# Fitting a nanobody to a charged helix of mosGCTL-7

A helix that carries opposite charges beside nonpolar side chains poses a mixed problem: a binder has to cover the greasy surface without stranding charged groups away from water. The site on mosGCTL-7, a C-type lectin from Aedes aegypti, was of this kind. All structures and binding effects described here were computed, and none was tested by experiment.

Target sequence: KKFFIPNLKANWHKAHEFCISLDMNMVSVESPKDHDELVQFVRKTDKFSNATRFWLGASDLAEEGVYTWVSSSRLMTFTNWAENEPSSTEAENCVEMIHNTYVNRIWTWNDIDCRGFKAYIVCEERQSIAQFR

Starting nanobody (VHH): EVQLVESGGGLVQPGGSLTLSCAASGFIDSIFLMAWYRQAPGKKRELVAGIFGDDDIFYMDSVKGRFTISRDNAKNSVYLQMNSLRAEDTAVYYCATLFADPDIIHRVWGQGTLVTVSS

The predicted pose of the binder on its target:
């Protein structure tokens, strides 16, 4: 699976718009395999550091507490939340992945404000319908 | 409905400059992103640069430092200043916008304007 991380930080909504403009999707992480592929890709980029934050393509904007992947509308089932996350507040609806060795958050997820916070954008290529066979 | 009209394309020598314009008309009060794309013969249409509704700007690596995008909100227009043009920049350039109807995010395309970089 191909990923793309532009040299651009944006809020979650702009990240979604950017990926659509490339005919790509914001990244979905629906299995341990998806997680490992994304982590392997990110580690090879110049955006990787001891304190790096990336948007995932999930939110509970439609219904508080019910997280879905924006590209497929599928319910989030596989998770990798950091300790005490998600905070379950109506102010924090969008999902990020964090790699921060200073506070021991190693590729774990956090819910955070969709509009006011900026993070790196991660797009993934879209799956063809023919691949469902 | 939103309509986009590109202009400013033409023939230019390598190293030369052109400015492309994209004028938007119609109902444009929900535009999230206006972007320039290009399509060379036999290739897929590719993103070049864009400007978000709050004037944040991005460039794809192939054009960074050579192209500049700008907006004139009074004219509902977006411009692409292209400098240091190369043969590989030859393409039909399209302006596009992402904009929301209440339940749908959709993209509207212009007709395109041809840029040819040739000696």
């Amino acid at each position: 699976k191909k990923f793309f991380i532009p040299n651009l930080k944006a809020n979650w909504h702009k990240a979604h718009e950017f990926c659509i403009s490339l005919d790509m999707n914001m990244v979905s992480v629906e299995s341990p395999k998806d997680h490992d592929e994304l982590v392997q890709f990110v580690r090879k980029t110049d955006k990787f550091s001891n304190a790096t934050r990336f948007w995932l393509g999930a939110s509970d904007l439609a219904e508080e507490g019910v997280y879905t992947w924006v590209s497929s509308s599928r319910l989030m089932t596989f998770t990798n939340w950091a300790e005490n996350e998600p905070s379950s507040t109506e102010a924090e609806n969008c999902v990020e992945m964090i790699h921060n060795t200073y506070v021991n958050r190693i590729w774990t997820w956090n819910d955070i404000d969709c509009r006011g916070f900026k993070a790196y954008i991660v797009c993934e290529e879209r799956q063809s319908i023919a691949q469902f066979r | 409905e939103v309509q986009l009209v590109e202009s400013g394309g033409g023939l230019v020598q390598p190293g030369g400059s052109l400015t492309l314009s994209c004028a938007a008309s119609g109902f444009i009060d929900s535009i999230f992103l206006m972007a320039w794309y290009r399509q060379a013969p036999g290739k897929k249409r590719e993103l070049v640069a864009g400007i978000f509704g709050d004037d944040d700007i991005f460039y794809m690596d192939s054009v960074k430092g050579r192209f500049t995008i700008s907006r004139d909100n009074a004219k509902n227009s977006v411009y692409l200043q292209m400098n240091s043009l190369r043969a590989e920049d030859t393409a039909v350039y399209y302006c596009a916008t992402l904009f929301a109807d209440p339940d749908i995010i959709h993209r509207v395309w212009g007709q395109g304007t041809l840029v040819t970089v040739s000696s």

Numbering ran sequentially along each chain, with no antibody scheme. Each variant was built on the incumbent, the best design up to that point.

## 1. F52L

The binder's Phe52, in CDR2, lay against target Lys14. Carrying F52L, the binder was predicted to be severely impaired relative to the incumbent, which remained the starting design. No reliable pose emerged. Leucine may have covered the lysine's hydrocarbon stem less well than a flat ring did.

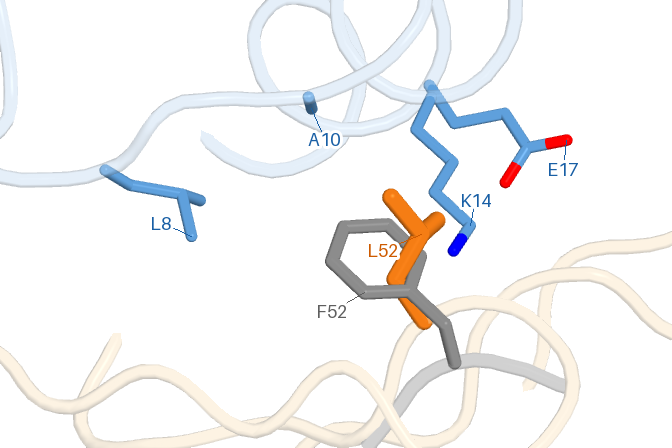
F52L near target Lys14 and Glu17, with the old side chain gray, the new one orange and target residues blue. In every panel, a dashed line is a polar contact in that particular model; the text goes by what most predictions agree on, which may be fewer bonds.

## 2. L33Q/R107H

Leu33 in CDR1 only grazed target Glu17 and Ser21, while Arg107 in CDR3 formed a salt bridge with target Asp23. The modeled interface for L33Q/R107H was far worse than the incumbent's. The binder could not be placed with confidence. Histidine, shorter and mostly neutral, probably gave up the bridge, although the glutamine could also have contributed.

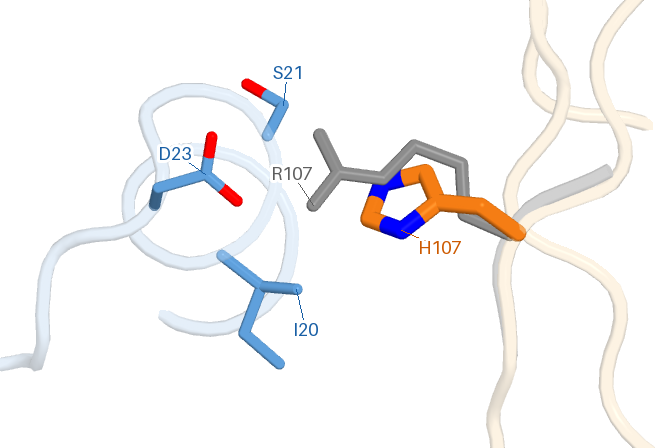
R107H beside target Ile20, Ser21 and Asp23.

## 3. F52L/D54G

Both CDR2 residues met target Lys14, Phe52 through packing and Asp54 through a salt bridge. The predicted interaction of the F52L/D54G variant lost much strength against the incumbent. Its binding geometry was unresolved. Glycine removed a charge and may have loosened the loop, but F52L alone had already been costly, so the share of D54G was unclear.

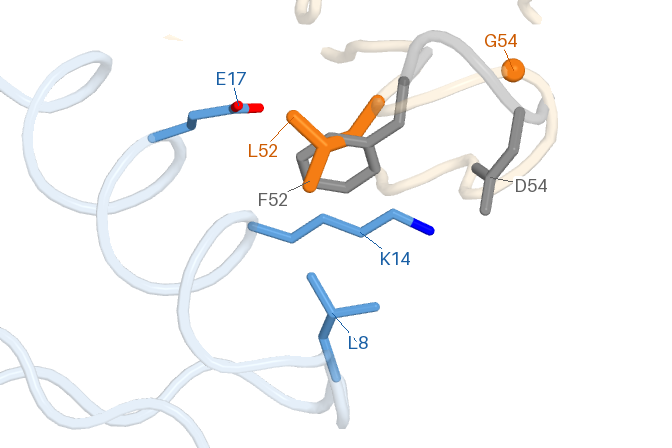
F52L/D54G with target Leu8, Lys14 and Glu17.

## 4. D54I/D56Y

In CDR2, Asp54 paired with target Lys14, and Asp56 with both that lysine and target Lys118. With D54I/D56Y, predicted affinity was greatly diminished versus the incumbent. No dependable complex was obtained. Replacing both carboxylates with bulky neutral groups presumably left the lysines without counter-charges, though neither edit was tried alone.

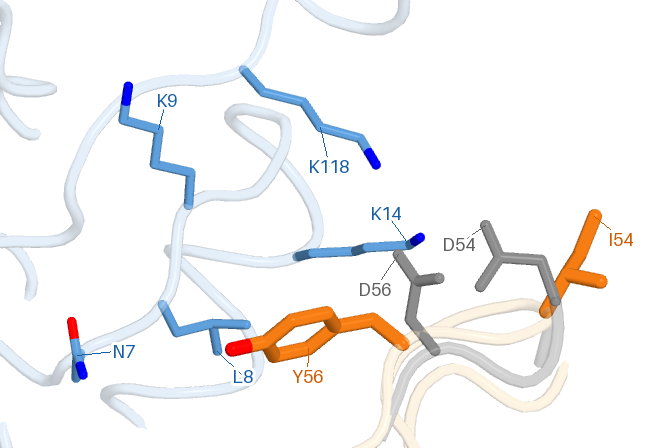
D54I/D56Y near target Lys9, Lys14 and Lys118.

## 5. F58I

Phe58 of CDR2 rested on a nonpolar patch formed by target Leu8 and Phe18. When F58I was modeled, the complex was strongly destabilized relative to the incumbent. The new contacts could not be assigned. Isoleucine kept the position hydrophobic, which suggested that the ring's reach or flat face mattered too.

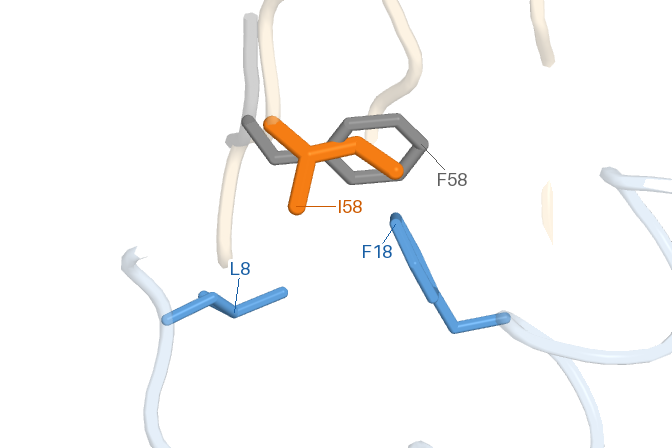
F58I beside target Leu8 and Phe18.

## 6. D56Q/L98Y

The binder's Asp56 bridged target Lys14 and Lys118, and Leu98 in CDR3 sat against target Glu17 and Ile20. With D56Q/L98Y, the binder was expected to bind far more weakly than the incumbent. It settled into no trustworthy pose. Glutamine's lack of charge, crowding by the larger tyrosine, or both could have been responsible.

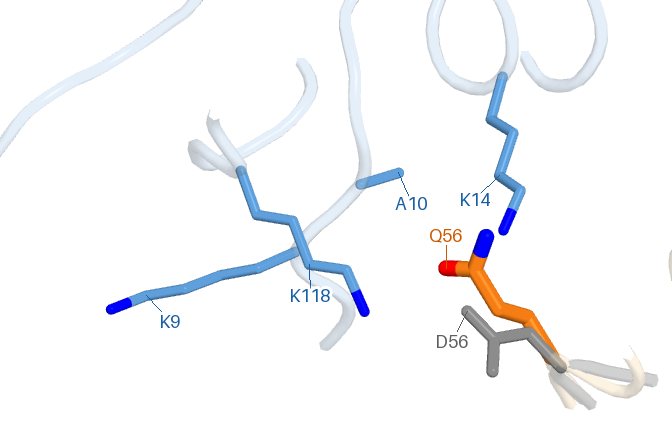
D56Q near target Lys14 and Lys118.

## 7. F52E/R107Y

These edits replaced the binder's Phe52, which leaned on target Lys14, and its Arg107, the partner of target Asp23. The computed interface for F52E/R107Y was much poorer than the incumbent's. No convincing arrangement was found. Glutamate could in principle have paired with the lysine, but any such benefit apparently fell short of offsetting the lost ring and arginine.

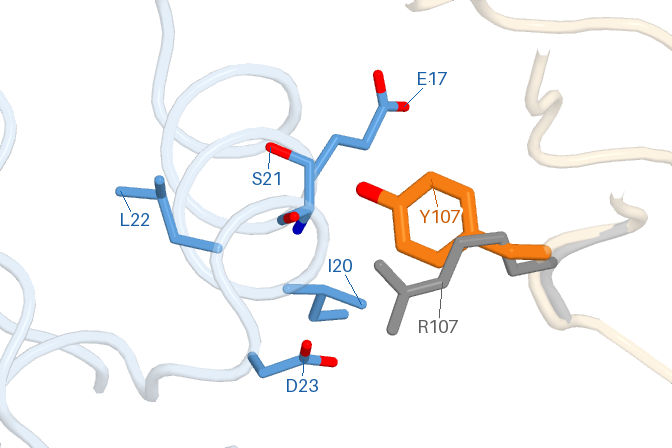
R107Y with target Ile20, Ser21 and Asp23.

## 8. F52K/I105Y

The binder's Phe52 contacted target Lys14, whereas Ile105 in CDR3 merely brushed target His16. The interaction made by F52K/I105Y was predicted to weaken sharply against the incumbent. Its pose was uncertain. Repulsion between the new lysine and the target's was a plausible cause, and the tyrosine's effect could not be separated from it.

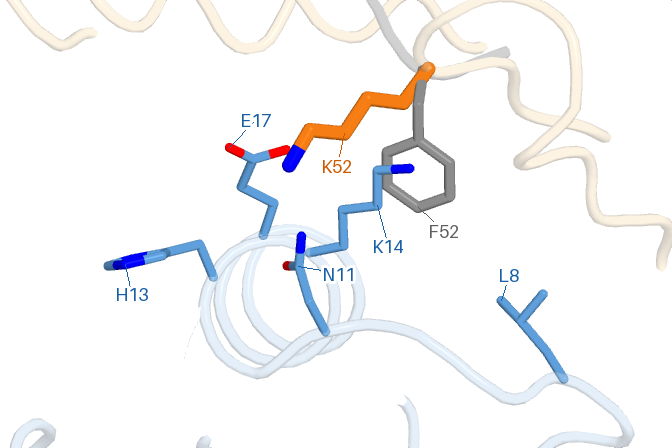
F52K near target His13, Lys14 and Glu17.

## 9. F52L/F58I

Both CDR2 rings became aliphatic: Phe52, which covered target Lys14, and Phe58, which covered target Leu8 and Phe18. The expected affinity of F52L/F58I fell far below the incumbent's. Modeling gave no credible placement. Each edit had been damaging alone, and nothing suggested that the smaller side chains compensated for each other.

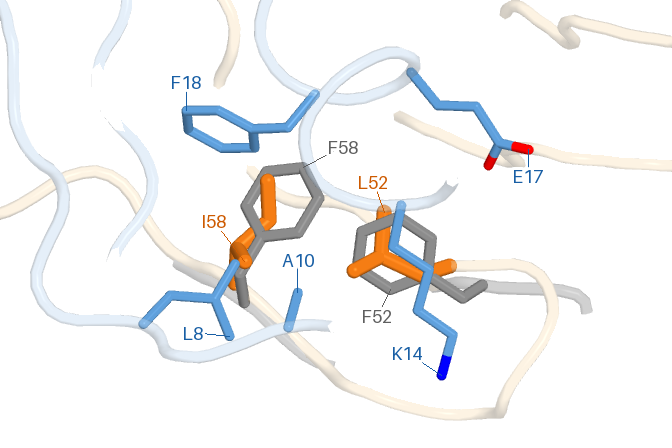
F52L/F58I with target Leu8, Lys14 and Phe18.

## 10. F32I

Phe32 in CDR1 pressed against target Glu17. When F32I was modeled, the complex was stabilized, and this variant became the incumbent. The binder's Ile32 met the same glutamate, so the contacts at this position did not explain the gain. A smaller aliphatic group may simply have fitted more comfortably there.

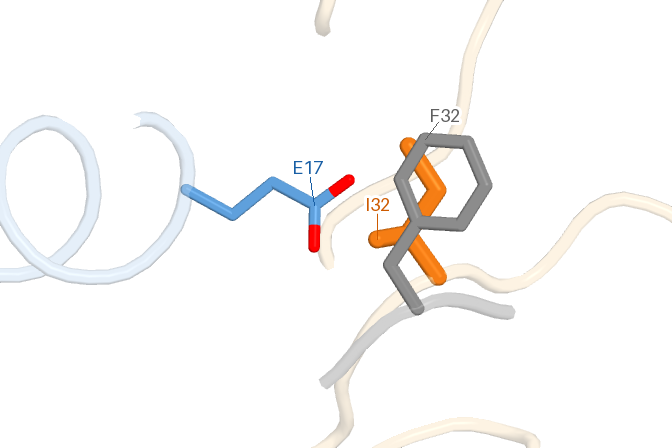
F32I beside target Glu17.

## 11. L98Y/R107E

In the new incumbent's CDR3, Leu98 touched target Ile20, while Arg107 paired with target Asp23 and hydrogen-bonded to the backbone of target Ser21. Carrying L98Y/R107E, the binder was heavily impaired in predicted binding relative to the incumbent. No pose could be trusted. Glutamate could not donate that hydrogen bond and probably repelled the aspartate, and the tyrosine may have added crowding.

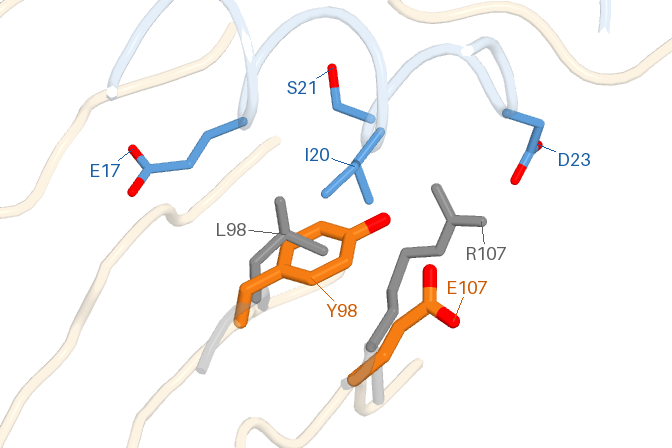
L98Y/R107E near target Ile20, Ser21 and Asp23.

## 12. F52Y

This edit added a hydroxyl to the binder's Phe52, the ring lying on target Lys14. The predicted interface for F52Y was far worse than the incumbent's. The model was too uncertain to show why. Aromaticity alone seemed insufficient, perhaps because the hydroxyl lacked room or was buried without a hydrogen-bond partner.

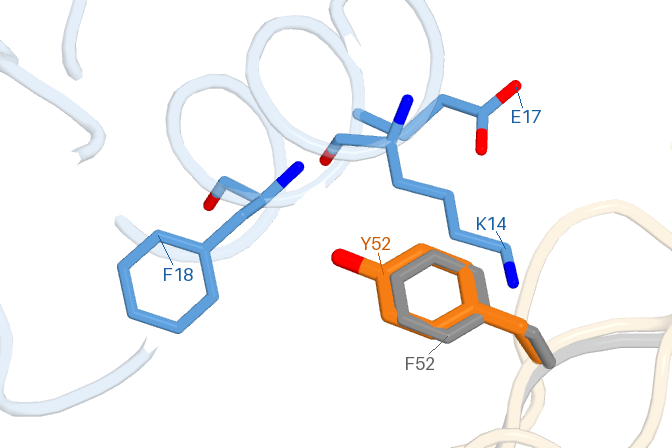
F52Y with target Lys14, Glu17 and Phe18.

## 13. D54Y/F58M

Within CDR2, Asp54 formed an ion pair with target Lys14, and Phe58 lay across target Leu8 and Phe18. The modeled interaction of D54Y/F58M lost a great deal of strength against the incumbent. No clear binding mode remained. A charge and a packing ring were removed together, and either loss might have sufficed.

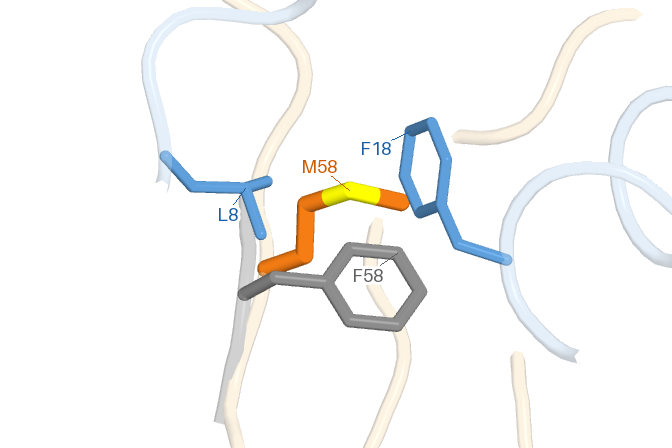
F58M beside target Leu8 and Phe18.

## 14. I32L/L33I

Neighboring CDR1 residues traded isomers. Ile32 had packed against target Glu17, while the binder's Leu33 had scarcely reached target Glu17 and Ser21. With I32L/L33I, predicted affinity improved greatly over the incumbent, and both edits were carried forward. The binder's Leu32 kept the contact with the glutamate, and its Ile33 now packed there as well. Moving the branch points probably gave a closer fit at unchanged size, although neither edit could be credited alone.

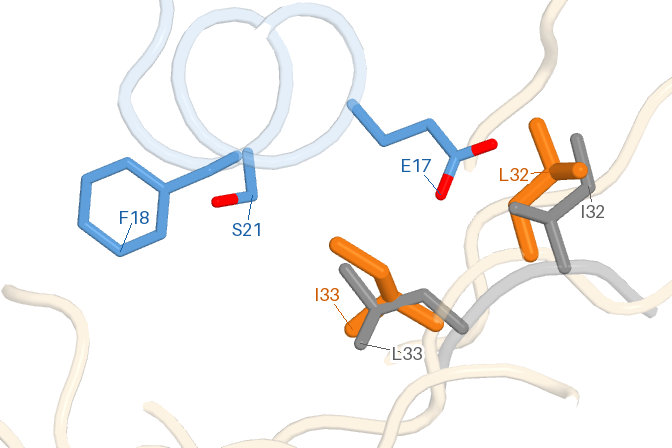
I32L/L33I near target Glu17, Phe18 and Ser21.

## 15. F58M

The binder's Phe58 still rested on target Leu8 and Phe18. Modeling F58M left the complex far less stable than the incumbent's, and the edit was dropped. No reliable contacts could be read. Like isoleucine, flexible methionine appeared to be a poor substitute for a broad, rigid ring on this patch.

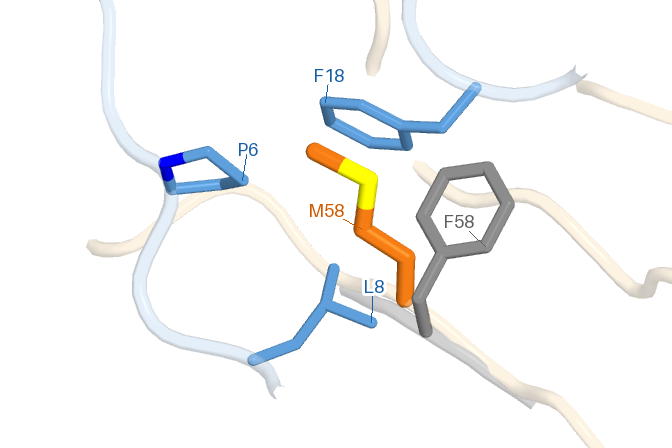
F58M with target Pro6, Leu8 and Phe18.

## The resulting design and the target's preferences

The best design was variant 14, which differed from the start by F32L/L33I and was predicted to bind far better, with a confidently modeled interface.

Final sequence: EVQLVESGGGLVQPGGSLTLSCAASGFIDSILIMAWYRQAPGKKRELVAGIFGDDDIFYMDSVKGRFTISRDNAKNSVYLQMNSLRAEDTAVYYCATLFADPDIIHRVWGQGTLVTVSS

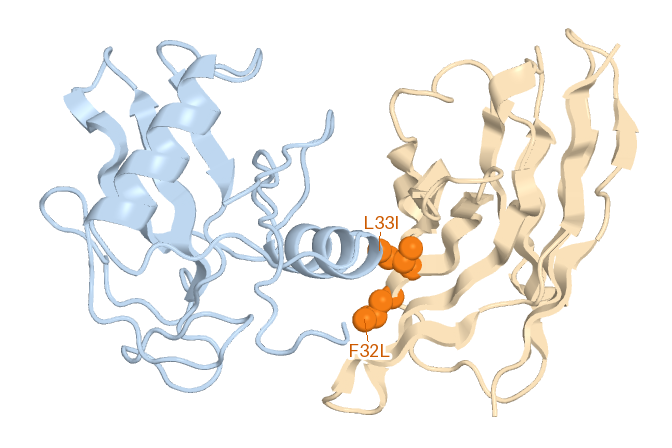
The whole final complex, with the target pale blue, the binder pale orange and the side chains changed by F32L/L33I as orange spheres.

The predictions favored keeping two CDR2 rings, Phe52 on target Lys14 and Phe58 on target Leu8 and Phe18, each supported by single edits. In CDR1 they favored branched aliphatic side chains against target Glu17, with Leu32 and Ile33 the best binder pair tried.

They also favored complementary charges, though this evidence came only from combined edits: binder Asp54 and Asp56 at target Lys14, the latter also reaching target Lys118, and binder Arg107 at target Asp23. In CDR3, Leu98 and Ile105 supplied nonpolar cover for target Ile20. The unedited framework completed the modeled interface, with its Tyr37 hydrogen-bonded to the backbone of target Ser21, and its Leu47 and Met60 flanking target Phe18.

The predictions argued against swapping either CDR2 ring for an aliphatic chain or adding even a hydroxyl at binder position 52. Less conclusively, they disfavored a charge at that position, tyrosine at binder position 98, and removing or reversing the charges in the salt bridges.